The binder covered a mostly helical surface of a dockerin type I domain-containing protein from Ruminococcus, where small alanines and serines lie among leucines and tyrosines. It was a 94-residue minibinder that laid five strands across those helices, with loops reaching the edges of the site. All structures and outcomes here were computed, so they are predictions of binding rather than measurements.

Target sequence: MLGDVNNDGNINAVDASSVLAYYAMISTNKDGDFDENQKAAADVDHDGKINAVDASNILSYYAYVSTTKEEVVPMEQFMKKTA

Starting binder: SNYKFKDMDYRIKTKVKFKKKVTEKEAKDFLLEQLKKVGYNVSKKDVEIEDLMIKEFHGNRYLSIILRDKKLNFYGLAFRMKSKEVISLMRVLQ

Here is the predicted structure of the unmutated complex.
Amino acid sequence: MLGDVNNDGNINAVDASSVLAYYAMISTNKDGDFDENQKAAADVDHDGKINAVDASNILSYYAYVSTTKEEVVPMEQFMKKTA
Amino acid sequence: SNYKFKDMDYRIKTKVKFKKKVTEKEAKDFLLEQLKKVGYNVSKKDVEIEDLMIKEFHGNRYLSIILRDKKLNFYGLAFRMKSKEVISLMRVLQ
């Protein structure tokens, strides 16, 4: 599930923190500990990079989910640009 | 997995109203002030903006701020502009 980096069925600050921890690892030339499913879940803007932009989008989605009174849309729809 | 995560998971109602555009200075000051309110003093000189985002969705605007220090610690905040609530305030420490 896009944005559900820890695969617990929720998209929240824990997922954003995991992205930032991974980003710190690769920024210091260490191997990150994400498998391919985690990498796919973390790259929420689909730009092929896992960085702070992905963490920001996850936090924005978490704020949306936490405060909306409407039916929650999935992360994929939240990330689509409105024309 | 080697990082310590702390989500303060503590909804903070504020009186802060931002203009349509939020400057990096405003964002940095805001996040550091929220950290101070929950007992964490982080010097402005020690952190820089890593990402600053305003996401609009279904008539609501969400502000997300990520700060980074020289030790690759991160500080994050999510804020719902309509209700002026801090939704998440987090530290990711190395």
């Amino acid at each position: 599930m896009l944005g559900d980096v820890n695969n617990d069925g929720n998209i929240n600050a824990v997922d954003a923190s995991s992205v930032l921890a991974y980003y710190a690892m690769i920024s210091t030339n260490k191997d990150g500990d994400f498998d391919e499913n985690q990498k796919a879940a973390a790259d929420v803007d689909h730009d092929g990079k896992i960085n702070a932009v992905d963490a920001s989008n996850i936090l924005s989605y978490y704020a949306y989910v936490s405060t909306t009174k409407e039916e929650v849309v999935p992360m994929e729809q939240f990330m689509k640009k409105t024309a | 997995s080697n990082y310590k995560f702390k989500d303060m998971d503590y909804r903070i109602k504020t009186k802060v109203k931002f203009k349509k555009k939020v400057t990096e200075k405003e964002a940095k000051d805001f996040l550091l002030e929220q950290l101070k309110k929950v007992g964490y003093n982080v010097s402005k000189k020690d952190v820089e903006i890593e990402d600053l985002m305003i996401k609009e969705f279904h008539g609501n605007r969400y502000l997300s701020i990520i700060l980074r220090d020289k030790k690759l610690n991160f500080y994050g905040l999510a804020f719902r502009m309509k209700s002026k609530e801090v939704i998440s305030l987090m530290r990711v420490l190395q």

Every replacement below was in the binder, and each mutant was built on, and compared with, the best design so far.

## Mutant 1: Y62W, R80Y, M90E, V92I

Binder Y62 lay against target S60, A63 and Y64, and R80 hydrogen-bonded to target T67. On strand 5, M90 touched target A16, S17 and L59, while V92 met S17 and A21. With all four replaced, computed binding went down.

W62 made hydrogen bonds to target T67 and the A63 backbone, Y80 touched T67 without bonding, and I92 kept the valine's partners. E90 reached only target A13. Putting a charge in place of a well-packed methionine was a plausible cost, though the other replacements may have contributed.

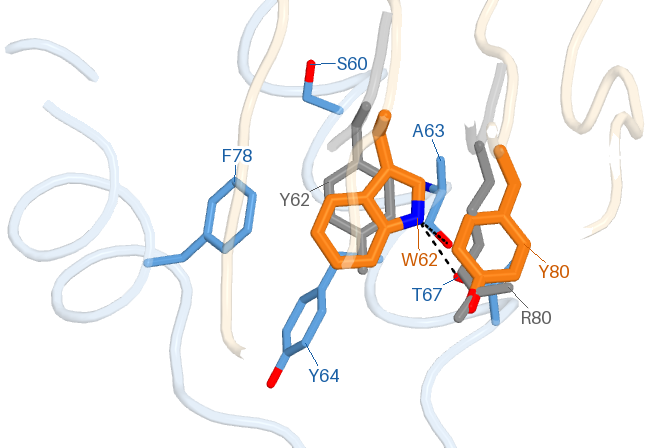
Y62W and R80Y near target S60, A63, Y64 and T67, with old side chains gray, new ones orange and target residues blue. Here and below, any dashes link polar atoms that lie close in one sampled model; the text follows the consensus of the predictions, so the two can differ.

## Mutant 2: M90A

This time the methionine spanning target A16, S17 and L59 was changed alone, to alanine. The modelled interface deteriorated sharply.

A90 only grazed target S17, the binder shifted, and its F5 and D7 both lost target A13. The long, nonpolar side chain probably filled space between the target's helices and helped seat the sheet.

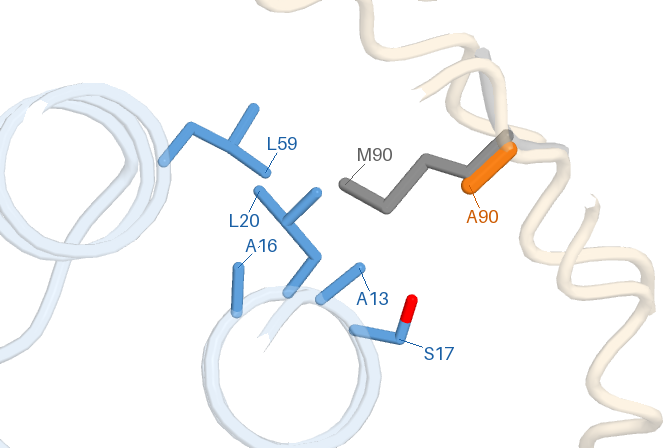
M90A beside target A16, S17 and L59.

## Mutant 3: S43K

Binder S43, a loop residue with no lasting contact with the target, became lysine. Predicted affinity was higher, and this mutant became the best design so far.

K43 made no steady contact either, although binder Y3 picked up target S17. Extra positive charge might have suited this acidic target, but the contacts gave no clear explanation.

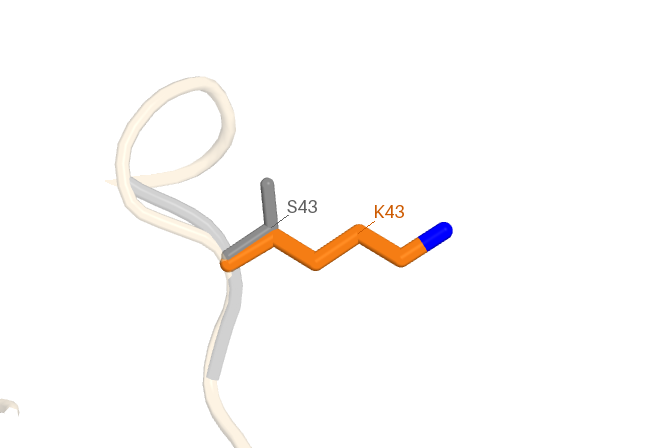
S43K in a binder loop, with no target residue near enough to be drawn.

## Mutant 4: Y3F, R11E, F57V, I87L

Binder Y3 touched target S17 and A21 and hydrogen-bonded to S18, while R11 bonded to the backbone of target S66. F57 rested on target Y64, V73 and F78, and I87 on target Y62, A63 and T67. Computed binding fell steeply.

The binder could not be placed reliably, so there were no new contacts to read. Removing two hydrogen-bonding groups while shrinking a large hydrophobic side chain may have been too much at once.

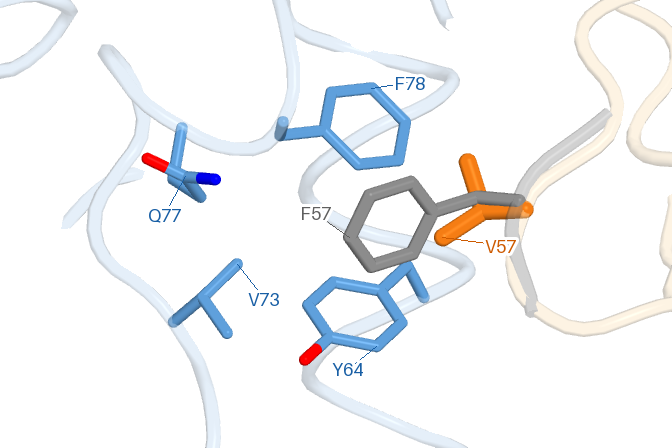
F57V, laid onto the earlier design's pose, near target Y64, V73 and F78.

## Mutant 5: S88H

On strand 5, the small S88 sat against target Y62. With histidine in its place, predicted affinity was much lower.

H88 kept target Y62 and added A13, so lost contacts did not account for the result. The ring may have been too bulky, or costly to bury without a hydrogen-bond partner.

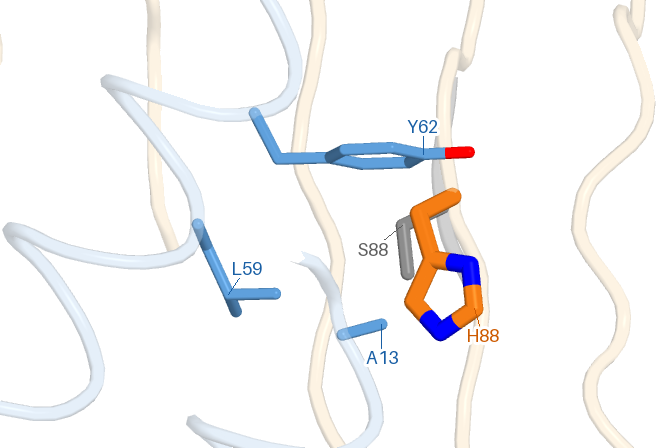
S88H among target A13, L59 and Y62.

## Mutant 6: H58E

Glutamate replaced binder H58, a loop residue that only brushed target E70. Computed binding went down a long way.

E58 made glancing contact with target Y64 and V73. Across the interface, binder Y3 lost target S17 and S18, and F5 lost A13. In this setting, a carboxylate without a hydrogen-bond partner may have been unwelcome near the target's acidic loop.

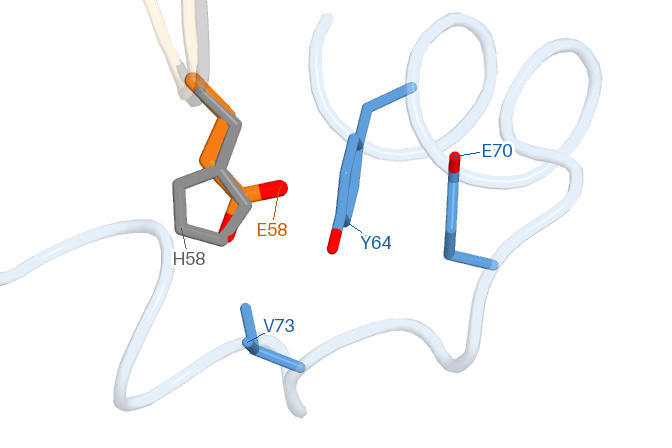
H58E near target Y64, E70 and V73.

## Mutant 7: F57M

The strand 2 phenylalanine lying on target Y64, V73 and F78 was exchanged for methionine. The result was a large deterioration of the modelled interface.

M57 kept those partners and reached target K81. Its neighbor H58 gained contacts with target Y64 and E70, while binder Y62 lost target S60. The contacts did not explain so large a drop, though a flexible chain may have fitted less well than a rigid ring in this particular background.

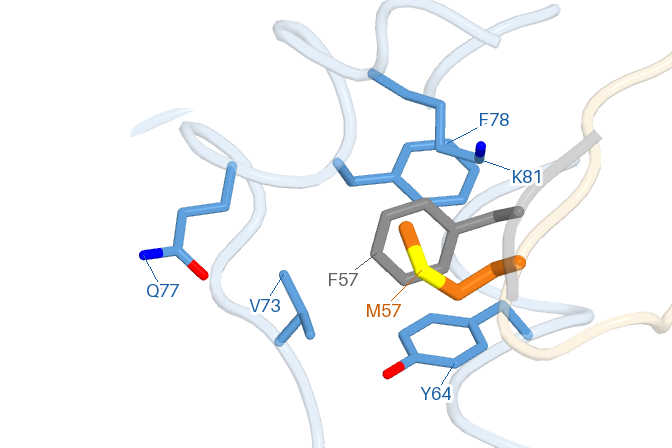
F57M against target Y64, V73, F78 and K81.

## Mutant 8: Y62F, L72R

Binder Y62, which touched target S60, A63 and Y64, lost its hydroxyl, and L72, next to target A24, became arginine. Predicted affinity came out lower.

F62 held target A63 and Y64 but let go of S60, and R72 lay against target T28. Binder Y3 also lost target S17 and S18. Either the missing hydroxyl or the new long, charged side chain could have been responsible.

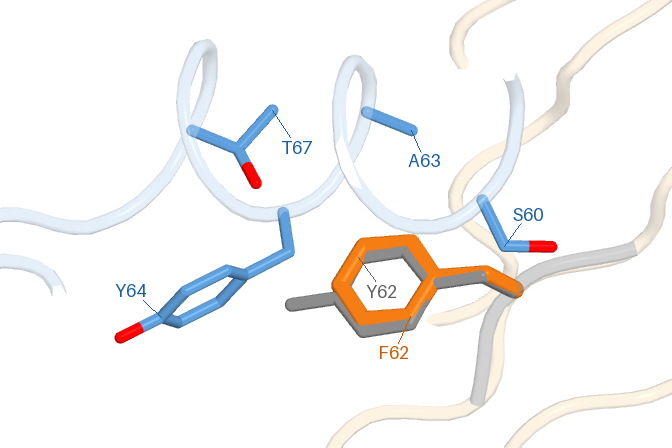
Y62F facing target S60, A63, Y64 and T67.

## Mutant 9: D7E, F57M, H58E, S64T

Binder D7 touched target A13, F57 covered target Y64, V73 and F78, and H58 skimmed target E70. On strand 3, S64 hydrogen-bonded to target S56 and S60. The modelled interface improved, and all four replacements were carried forward with S43K.

E7 stayed on target A13, and M57 extended the old patch to target K81 and T82. E58 now hydrogen-bonded to target T68, while T64 traded the serine's bonds for packing against target S56 and L59. Binder K55 gained bonds to target N57 and T82.

F57M and H58E had each lowered computed binding greatly when made alone. Perhaps these neighbors settled differently together, or threonine's extra methyl adjusted how the sheet sat, but no single replacement could be credited.

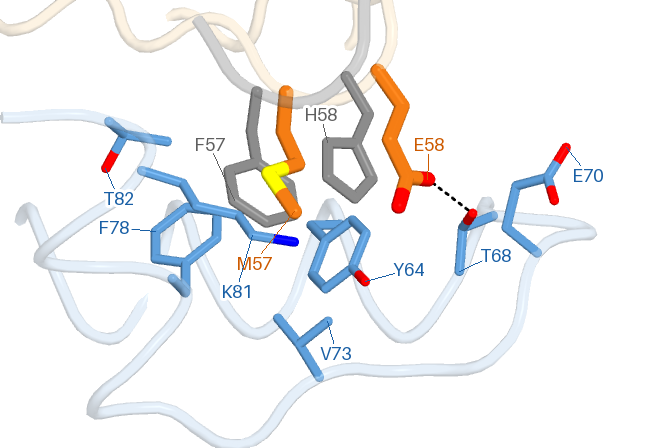
F57M and H58E with target Y64, T68, E70, F78 and T82.

## Mutant 10: S88H

Histidine was tried again at binder S88, which still touched target Y62 in the new background. Computed binding dropped.

H88 again met target A13 and Y62, while binder F5 lost A13 and M90 lost A16. Declines in two backgrounds suggested that this spot suited a small side chain better.

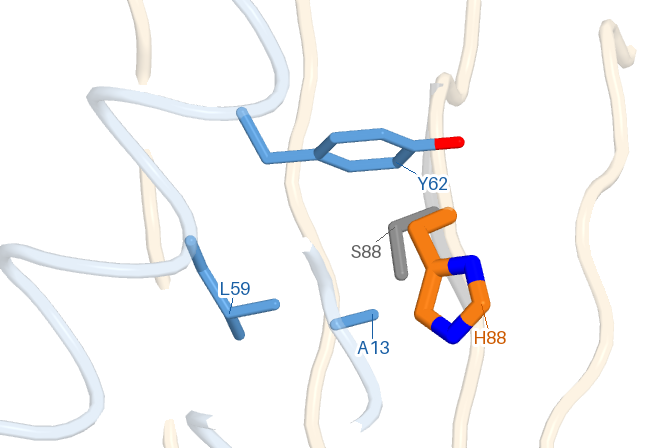
S88H in the updated binder, beside target A13, L59 and Y62.

## Mutant 11: R11H, M53Q, K55V, A78I

Binder R11 bonded to the target S66 backbone, M53 lay on target S56 and N57, and A78 faced target L59. K55 hydrogen-bonded to target N57 and T82 and leaned on F78. Predicted affinity was far lower after these replacements.

No dependable arrangement of the complex emerged. Valine could not have supplied the lysine's hydrogen bonds, and isoleucine may have crowded target L59, but neither idea was tested separately.

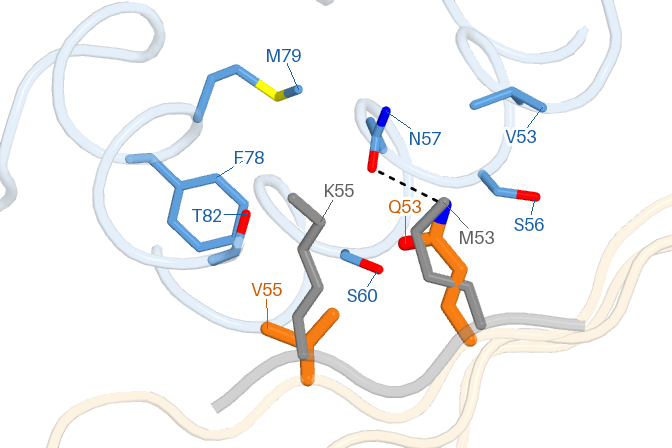
K55V and M53Q near target S56, N57, F78 and T82.

## Mutant 12: Y3Q, D51N, E58P, I87R

Binder Y3 touched target A21, and D51 met target A52 and V53 while bonding to S56. E58 bonded to target T68 and touched E70, and I87 covered target A63 and T67. The modelled interface deteriorated badly.

N51 and R87 kept their predecessors' partners, but Q3 and P58 had no stable contacts. Releasing both edges of the site was a likely cause, and placing a charge over target A63 may have added to it.

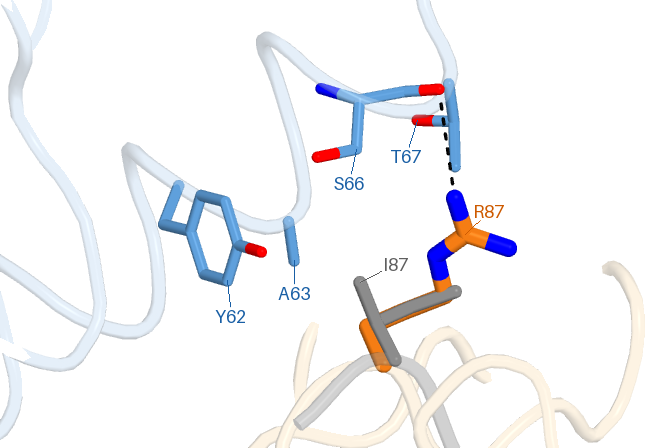
I87R next to target Y62, A63, S66 and T67.

## Mutant 13: D9G, L72N

Binder D9, on strand 1, had no persistent target contact, and L72, on strand 4, touched target A24. Computed binding went up, making this the best design so far.

G9 remained out of contact, and N72 only skimmed target A24 and T28. Elsewhere, binder E7 left target A13 and hydrogen-bonded to target Y62, binder Y10 settled against that same ring, and S1 bonded to target D33. Glycine may have let strand 1 adjust, or losing a negative charge may have helped, although L72N could also have mattered.

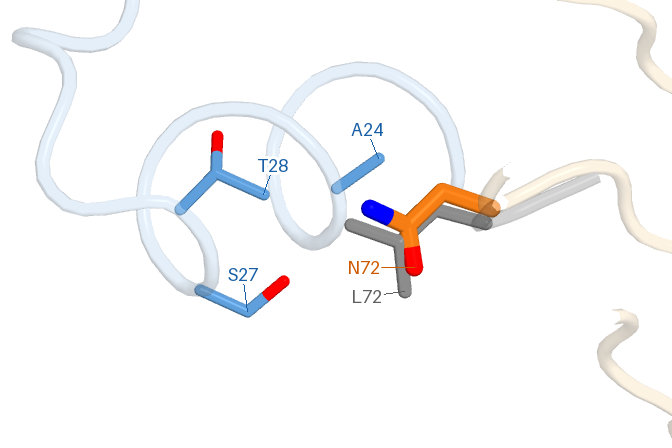
L72N near target A24, S27 and T28.

## Mutant 14: D51F

On strand 2, D51 sat against target A52 and V53 and hydrogen-bonded to S56. Phenylalanine there left predicted affinity much lower.

F51 touched target V53 and S56 but lost A52 and the hydrogen bond. Binder T64 gained a bond to S56, apparently without compensating. The position seemed to favor a compact polar group over a large ring.

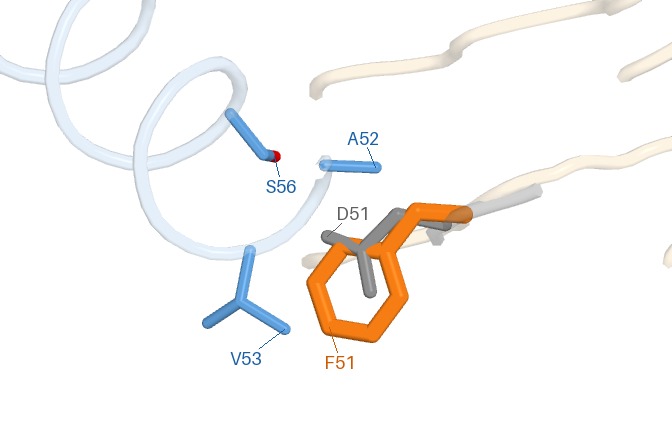
D51F beside target A52, V53 and S56.

## Mutant 15: E58Y

Tyrosine replaced the binder's loop glutamate, which hydrogen-bonded to target T68. The modelled interface deteriorated.

Y58 lay against target Y64 and E70 without that bond, and binder S1 and Y3 lost hydrogen bonds at the far edge. The ring's packing was probably a poor trade for the link to T68.

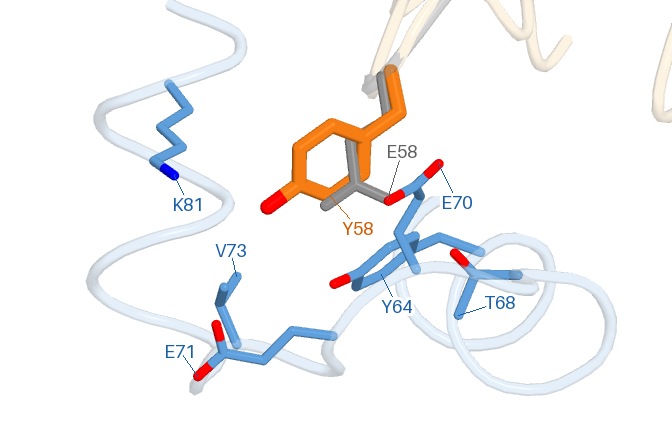
E58Y among target Y64, T68 and E70.

## Mutant 16: R11K

Binder R11, which donated a hydrogen bond to the backbone of target S66, became lysine. Computed binding was essentially unchanged, and arginine was retained.

K11 made the same bond and also rested against S66, though binder Y10 lost that residue and S1 lost target D33. Either long, positive donor seemed able to do the job.

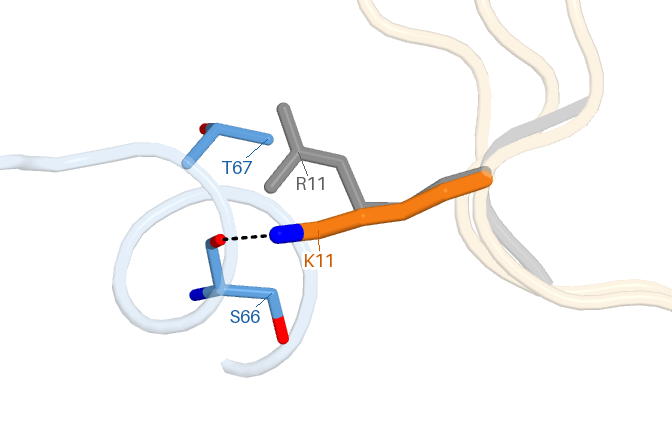
R11K near target S66 and T67.

## Mutant 17: F5Y, Q94H

Binder F5 covered target A13, V14 and S17, while the terminal Q94 made only slight contact with target A21 and A24. Predicted affinity stayed about level, and neither replacement was kept.

Y5 held the same partners, and H94 had no steady ones. The preserved ring was probably what counted. Binder S1 and Y3 lost their bonds to target D33 and S18, suggesting that those bonds contributed little.

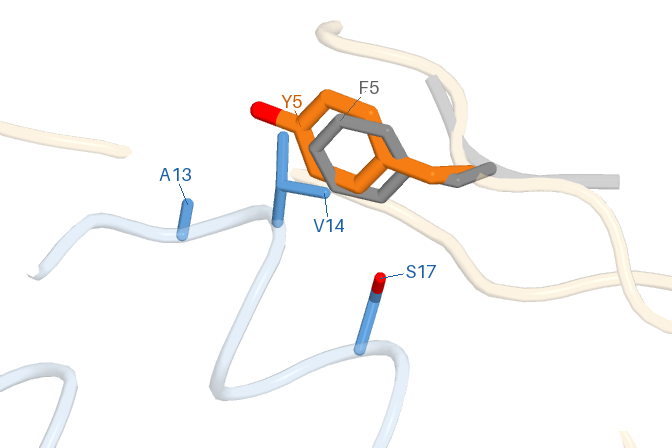
F5Y against target A13, V14 and S17.

## Mutant 18: A78S, I87L

Binder A78 faced target L59 from strand 4, and I87 touched target A63 and T67 from strand 5. With serine and leucine in their places, computed binding went down.

Both kept the same partners, leaving the cause unclear. A hydroxyl may have been poorly suited to lie against target L59, or leucine's different branching may have fitted less snugly.

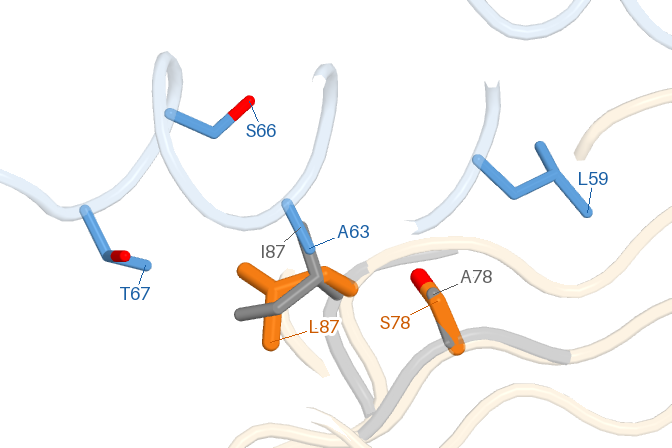
I87L and A78S with target L59, A63, S66 and T67.

## The overall best design and what the predictions favored

Mutant 13 was the best overall, carrying D7E, D9G, S43K, F57M, H58E, S64T and L72N. Its interface was confidently modelled, and its predicted affinity was far higher than that of the starting binder.

Final binder: SNYKFKEMGYRIKTKVKFKKKVTEKEAKDFLLEQLKKVGYNVKKKDVEIEDLMIKEMEGNRYLTIILRDKKNNFYGLAFRMKSKEVISLMRVLQ

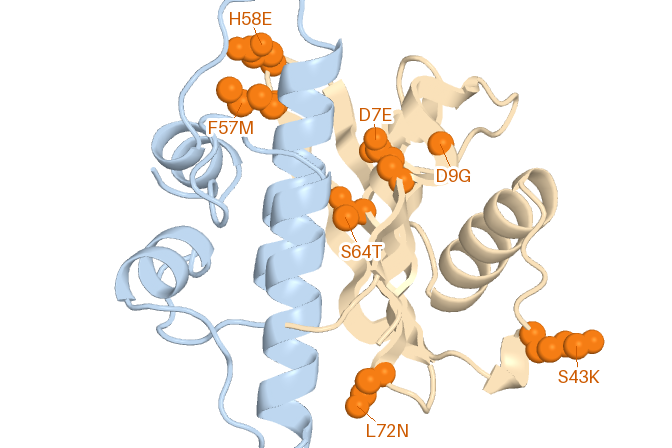
The whole final complex, with the target pale blue, the binder pale orange and side chains that differ from the start as orange spheres.

The predictions favored a sheet presenting nonpolar side chains to the target's helices. The clearest case was binder M90, whose long side chain lay by target A16 and S17. Around it, the binder kept an aromatic ring at position 5 over target A13 and V14, I66 and F74 on target L20, a small A78 against target L59, and I87 on target A63 and T67, although none of these was tested alone.

Polar residues were favored where they had partners: binder D51 with target S56, K55 with target N57 and T82, and arginine or lysine at position 11 with the target S66 backbone. The target's Y64, V73 and F78 patch took a large hydrophobic residue at binder position 57. Methionine there, and glutamate at 58 bonding to target T68, were favored only in the combination that included D7E and S64T.

The changes to avoid, by these predictions, were trimming binder position 90 to alanine, putting a bulky ring at 51 or 88, trading the bonded E58 for tyrosine, and introducing F57M or H58E on its own.